# Side-chain swaps in a minibinder against a staphylococcal TIGR01741 protein

A loop tryptophan was the most distinctive residue of the site studied on the target, a TIGR01741 family protein from Staphylococcus. A helical minibinder of 65 residues faced it. All structures and binding outcomes described here were predicted by computation, and none came from an assay.

Target sequence: MTFEEKLSQMYNKIASEISGMIPVEWEQVFTIAYVTDQAGEVIFNYTKPGSDELNYYSDIPKDCNVSKDIFKNSWYKVYRMFEELRETFKEEELEPWTSCEFDFTRDGKLNVSFDYIDWVNSEFG

Starting binder: MSEPSREERKARHNFMARLMVLVERMARGDFDEDEFERAAVEIAGEDDAEGFIFSVLDAYRRRNQ

A model of the two together, with the target as the first chain:
Amino acid sequence: MTFEEKLSQMYNKIASEISGMIPVEWEQVFTIAYVTDQAGEVIFNYTKPGSDELNYYSDIPKDCNVSKDIFKNSWYKVYRMFEELRETFKEEELEPWTSCEFDFTRDGKLNVSFDYIDWVNSEFG
Amino acid sequence: MSEPSREERKARHNFMARLMVLVERMARGDFDEDEFERAAVEIAGEDDAEGFIFSVLDAYRRRNQ
């Protein structure tokens, strides 16, 4: 399996898992994942059909009456998938990214981009 | 496709940078877990800090097994 084919499979799994965390109709999902060897974070927002309003992922348990424990477990699984994605870069001897923007639509469009920010020494203007 | 503003994206990167400083301090032994968690919540708020805290503690536990 080529590196690109492996990435495509991993991307599909990640999108499937994130969309499974959204228990209402949605149209667009905007995700950013931060991953290092010691820590990480995954944030996503979604839109509802016909609206540009962003709905924040951490409001889902309250807004959609989802068990917080179930939501946390799904969140951790998504985070582990992003960790595994970063490990694939290391296995291919590529520089491991530190953030990943992972955006997708209900009709299957996907945009993925990586950044290599040194979080400890970074400067935001 | 519409995404949060450039300013919001910068703000997210900035809080992540501040959180990573806490990870270094915890590794040095400056904090116990409770102190680390409180500092992370102060920076990111409870909702965003929860996942970050989980990731840090999980990584720490995995390395110490």

The binder's first helix lay across target strands and the loop bearing W119, while its third met the loop around target A39 and neighbouring helices. Each candidate carried swaps in the binder and was compared with the template, the best design up to that point.

## H13M and D58M

Binder H13 rested against target Y34, I117 and W119, whereas D58 had no steady partner. The candidate was predicted to bind far more loosely than the template. It could not be placed reliably on the target. Losing a ring among aromatic neighbours may have mattered, but neither swap was isolated.

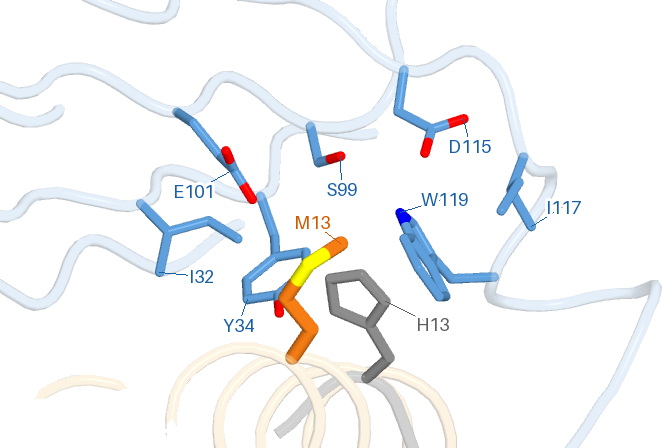
H13M near target Y34, I117 and W119, with the old side chain gray, the new one orange and target residues blue. The close-ups each come from a single predicted structure, whose polar contacts are dashed; the discussion ignores those that don't recur across predictions.

## M20I and R63H

Binder M20 touched target T36, A39, W119 and V120, and R63 hydrogen-bonded to the backbone of target D37. With both swaps, predicted affinity fell sharply. No dependable pose emerged, perhaps because both replacements lacked the reach of the originals.

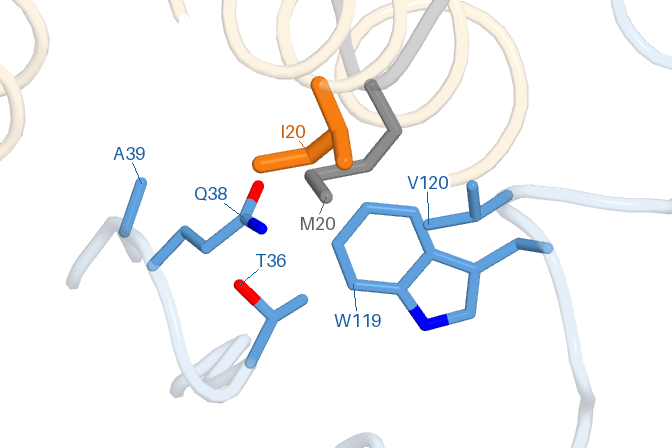
M20I among target T36, A39, W119 and V120.

## R62E and R63E

Binder R62 formed a salt bridge with target E83 despite lying near target R80, and R63 held the target D37 backbone. The computation suggested poorer binding. The pose was uncertain, but glutamates would plausibly be repelled by those acidic residues.

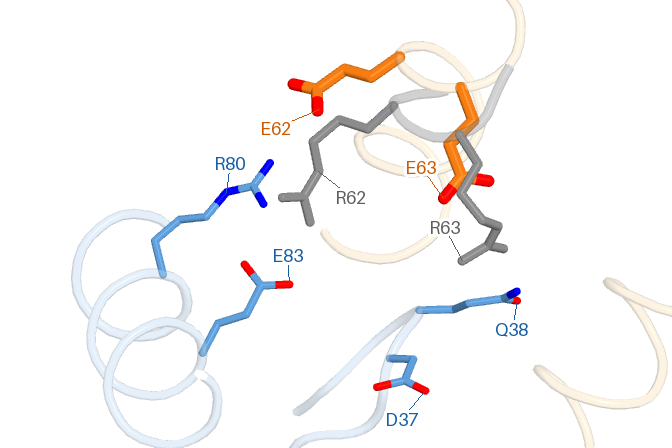
R62E and R63E beside target D37, R80 and E83.

## N14G and E24L

Binder N14 touched target F124, and E24 touched target V120. This candidate was modelled as a looser binder, with no settled placement. Glycine may have destabilized the helix, although the leucine could also have contributed.

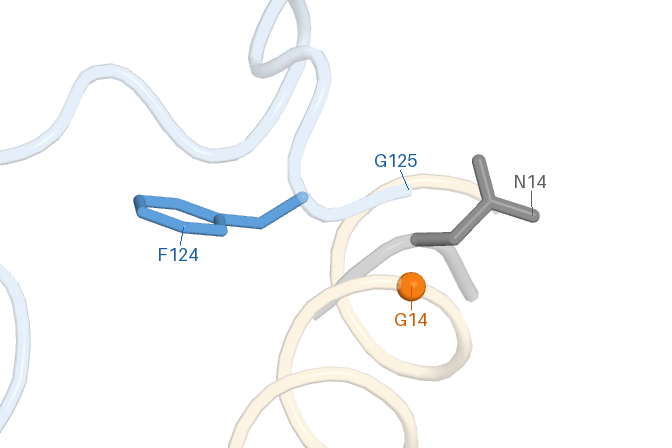
N14G near target F124 and G125.

## D48K and E50D

Binder D48 hydrogen-bonded to target Y56 and Y57 near the like-charged target E41, while E50 paired with target K72. Predicted affinity stayed about level, and the template was retained. D50 preserved the salt bridge, but K48 only grazed its neighbours. Relief of repulsion may have offset the lost hydrogen bonds.

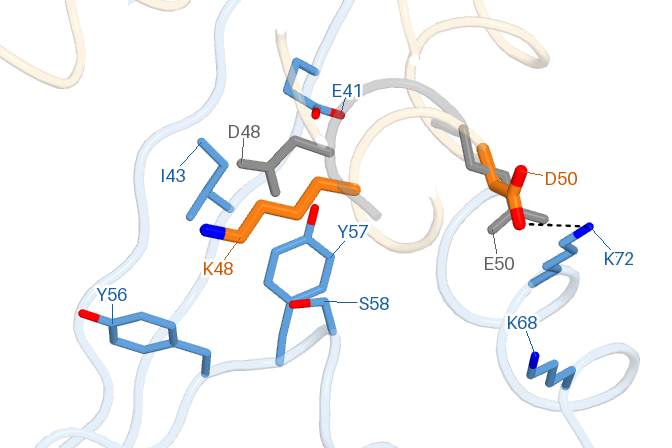
D48K and E50D with target E41, Y56, Y57 and K72.

## E50L and R63I

These swaps replaced the binder's partners for target K72 and the target D37 backbone. The prediction pointed to much weaker binding. No pose was trustworthy, and neither aliphatic side chain could have supplied the former polar interaction.

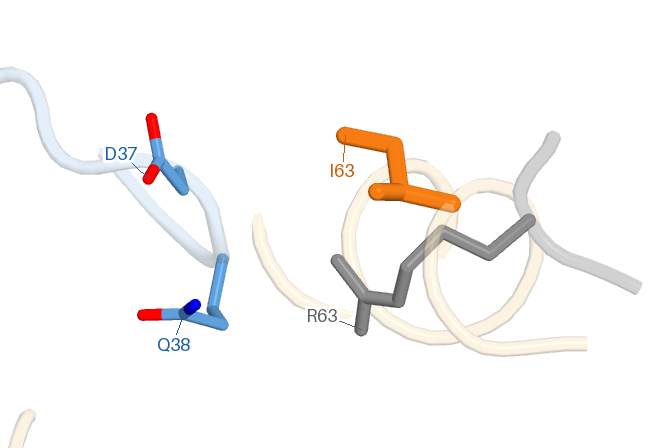
R63I, overlaid on the template's pose, near target D37 and Q38.

## R12I and M20I

Binder R12 brushed target I32, Y34, I43 and N45, while M20 lay between the target's A39 and W119 loops. The candidate was predicted to be a far looser binder and lacked a reliable pose. A second large loss involving M20I cast suspicion on that swap.

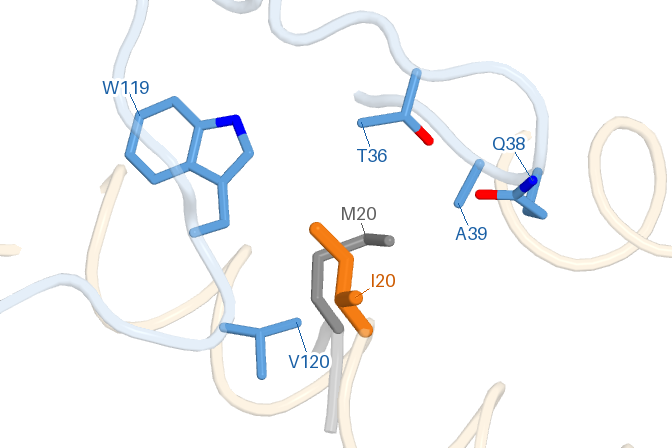
M20I, overlaid on the template's pose, near target T36, A39 and W119.

## M20V and F52R

Binder M20 and F52 both touched target A39. With valine and arginine there, computed affinity dropped steeply, and placement was unresolved. Valine was probably too short to span the loops, and arginine may have buried a charge.

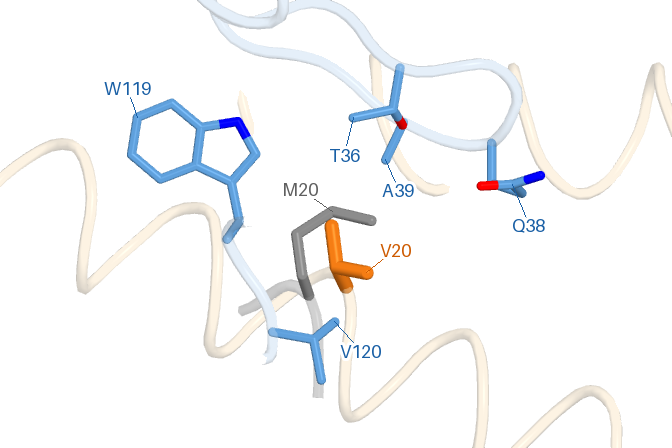
M20V, overlaid on the template's pose, near target A39, W119 and V120.

## R9I and F52W

Binder R9 formed a salt bridge with target E101, and F52 leaned on target A39. The model suggested much poorer binding, without a credible pose. The missing charge or the bulkier ring could have been responsible.

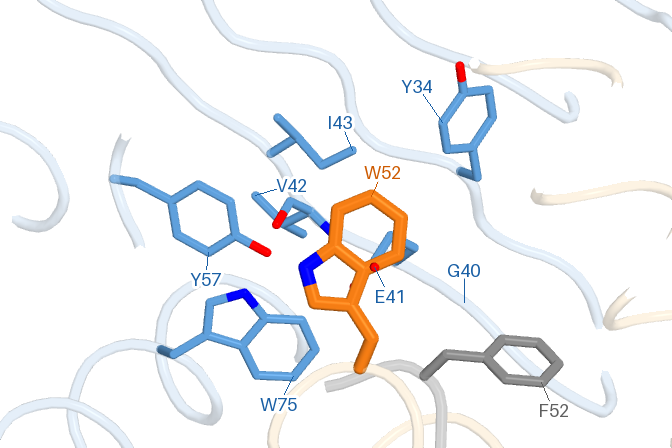
F52W, overlaid on the template's pose, near target G40, V42 and W75.

## N14I and S55Q

Binder N14 touched target F124. Binder S55 nestled against target A39, G40 and Y79, hydrogen-bonding to the G40 backbone. The candidate was predicted to bind far more loosely and could not be positioned with confidence. Glutamine may have been too long for the serine's niche.

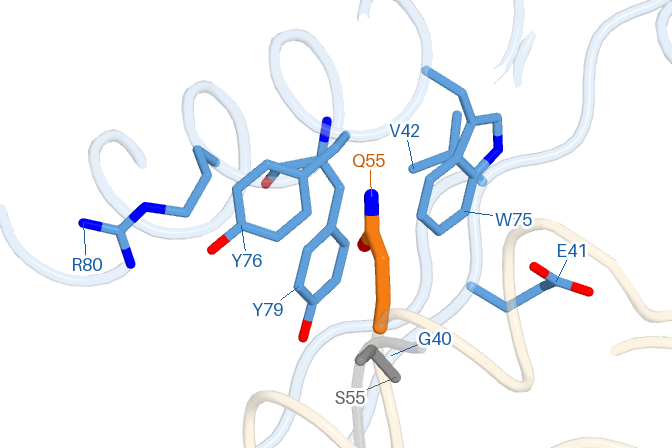
S55Q, overlaid on the template's pose, near target G40, W75 and Y79.

## E8Q and S55T

Binder E8 had no steady partner, while S55 occupied the niche beside target G40. Predicted affinity rose, and this candidate became the template. Q8 merely grazed target L54. T55 kept the backbone hydrogen bond and also reached target W75, suggesting that its methyl group filled spare room.

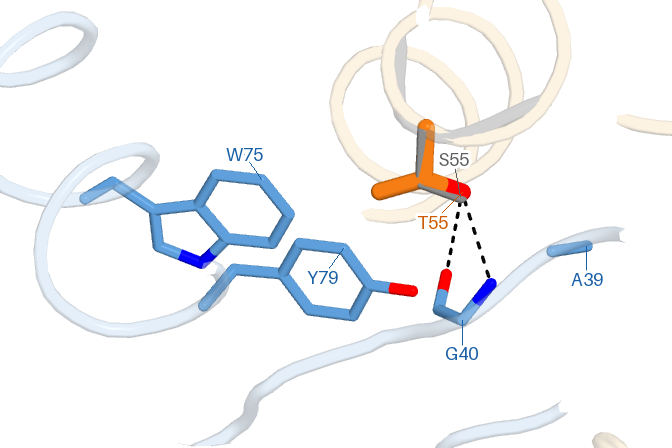
S55T among target A39, G40, W75 and Y79.

## E3W and T55S

Binder E3 touched target F30, and T55 met target A39, G40, W75 and Y79. The computation indicated weaker binding. W3 added contact with target L54, but S55 no longer reached target W75. This supported a role for the methyl group without isolating it.

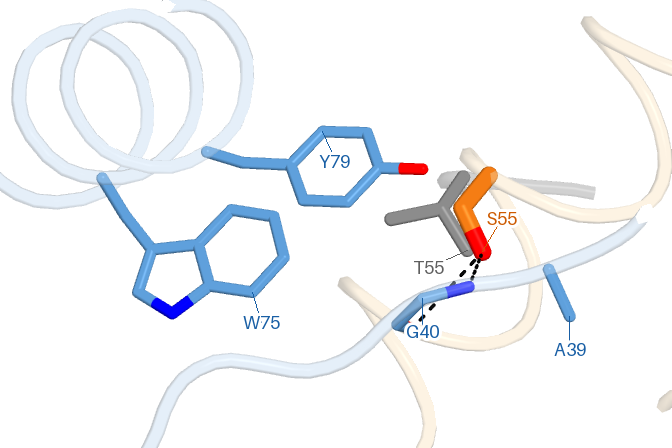
T55S with target A39, G40, W75 and Y79.

## P4R and H13R

Binder P4 rested on target F30, and H13 now touched target I117, W119 and F124. The candidate was modelled as a looser binder. R4 only skimmed target Y56, and R13 lost target F124. Binder E3 also left target F30, so the helix's start may have been less well anchored.

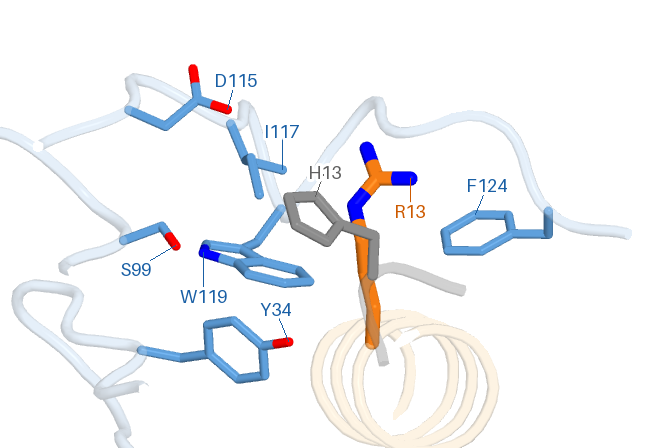
H13R near target I117, W119 and F124.

## H13R and M16F

Binder H13 lay against target I117, W119 and F124, and M16 against target Y34 and W119. Computed affinity rose, and both swaps entered the template. R13 touched target W119 and F124 and made a backbone hydrogen bond with target Y34. F16 kept the methionine's partners and added target G40 and E41. Since H13R had also accompanied a loss, the broader aromatic packing was the likelier source of the gain.

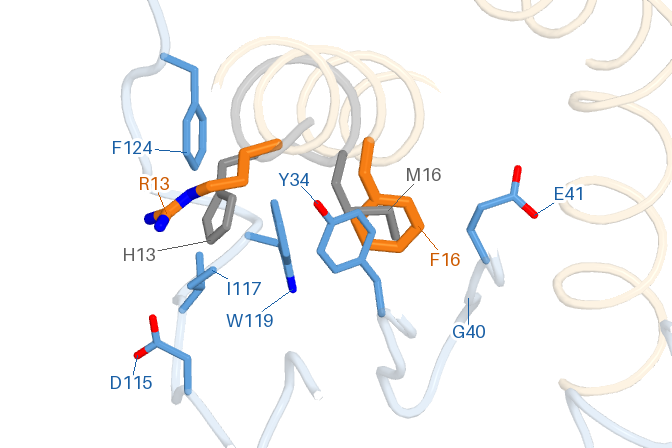
H13R and M16F with target Y34, G40, E41, W119 and F124.

## S5L and V56A

Binder S5 had no steady partner, and V56 touched target A39. The prediction favored this candidate, which became the template. L5 settled against target F30 and L54, while A56 scarcely met the target. Binder Q8 and R9 gained hydrogen bonds to target N45 and the T31 backbone, respectively. The leucine plausibly provided a hydrophobic anchor, replacing contacts lost by binder E3 and P4.

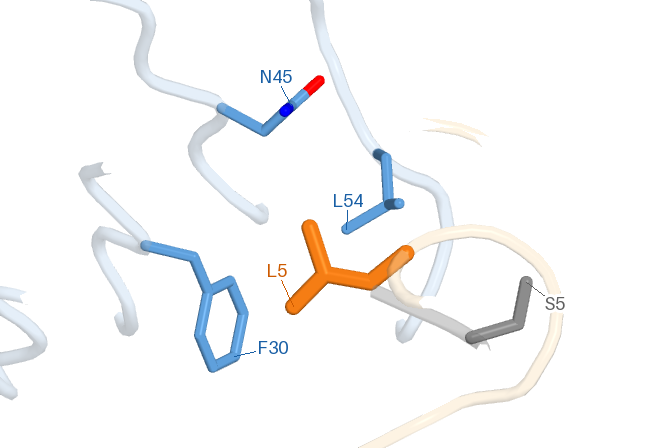
S5L beside target F30, N45 and L54.

## V21I and F54M

Binder V21 made no lasting contact, and F54 lay against target Y76. The candidate was predicted to bind about as tightly as the template and was not adopted. I21 remained unengaged, while M54 touched target K72 and Y76, suggesting that a ring was dispensable there.

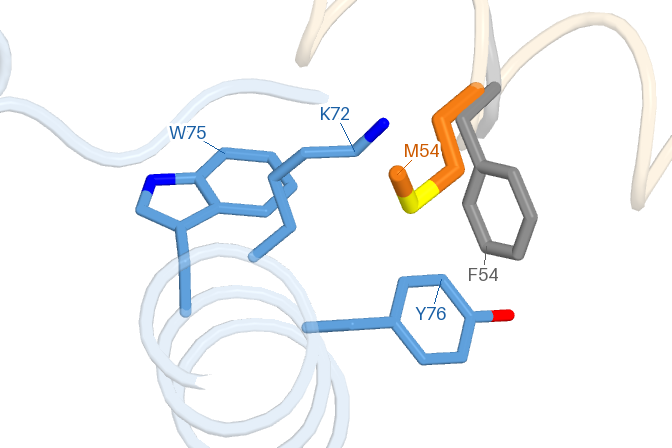
F54M near target K72, W75 and Y76.

## L19Q and A49S

Neither binder L19 nor A49 had a steady target partner. Predicted affinity rose, and both swaps were carried forward. The new residues also stayed clear of the target. Binder D48 gained packing against target Y56 and binder D58 lost a hydrogen bond to target Y76, but these shifts did not explain the result.

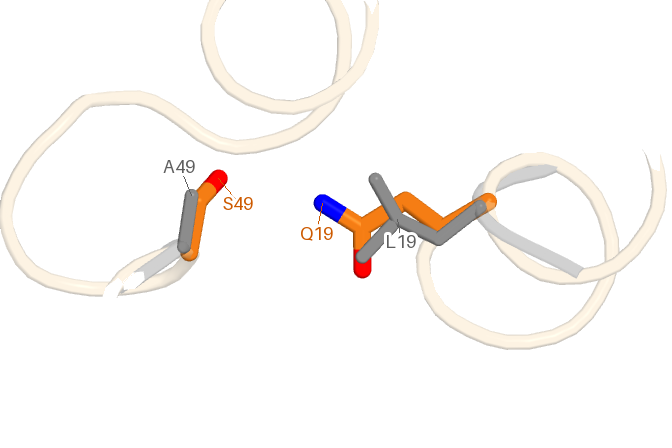
L19Q and A49S, with no target residue close enough to be drawn.

## M20A and F54L

Binder M20 touched target T36 and W119, and F54 touched target Y76. The computation indicated much weaker binding. Binder L54 still met target Y76, but A20 retained only target W119. Every shortening of M20 had accompanied a large predicted loss, implicating its reach, although it was never swapped alone.

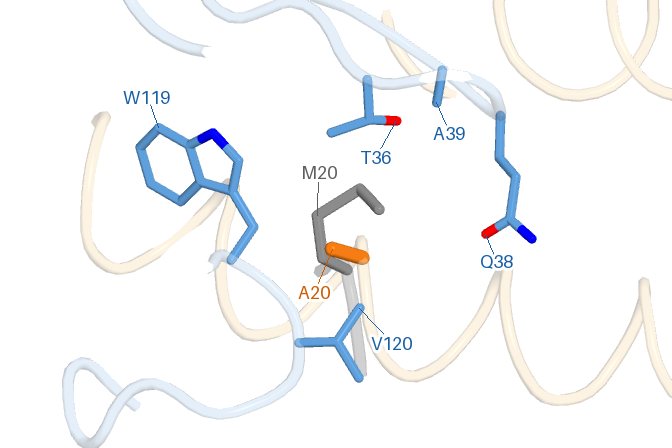
M20A near target T36, A39 and W119.

## What the target wanted

The best design combined S5L, E8Q, H13R, M16F, L19Q, A49S, S55T and V56A. It was predicted to bind far better than the start, with a confidently modelled interface.

Final binder: MSEPLREQRKARRNFFARQMVLVERMARGDFDEDEFERAAVEIAGEDDSEGFIFTALDAYRRRNQ

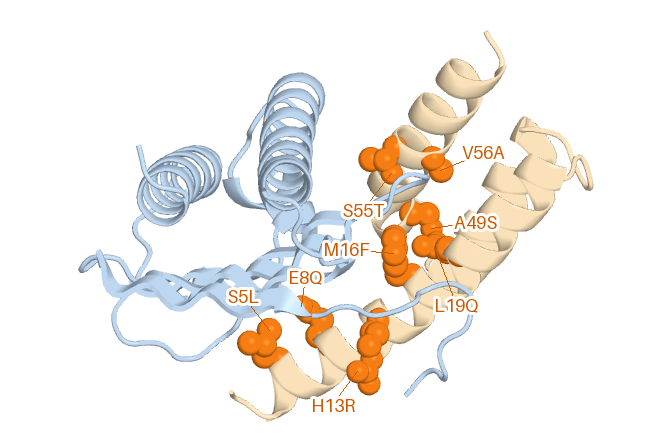
The final complex, with the target pale blue, the binder pale orange and side chains differing from the start as orange spheres.

On the first helix, the predictions favored an aromatic ring at binder position 16 against target Y34 and W119, a long, flexible methionine at 20, and leucine at 5 against target F30 and L54. Binder R9 and R12 complemented the target's acidic E101, D103 and E41.

On the third helix, they favored a small hydroxyl side chain at 55, preferably threonine, between target G40 and W75. The best design also kept phenylalanine at 52 against target A39, an acid at 50 facing target K72, and a sizeable hydrophobic residue at 54 against target Y76.

The predictions argued against shorter or branched residues at binder position 20, a long side chain at 55, glycine at 14, and swapping out R9, F52 or R63, although R63 held no steady contact in the final model. Because every candidate carried paired swaps, these preferences for individual positions remained inferences.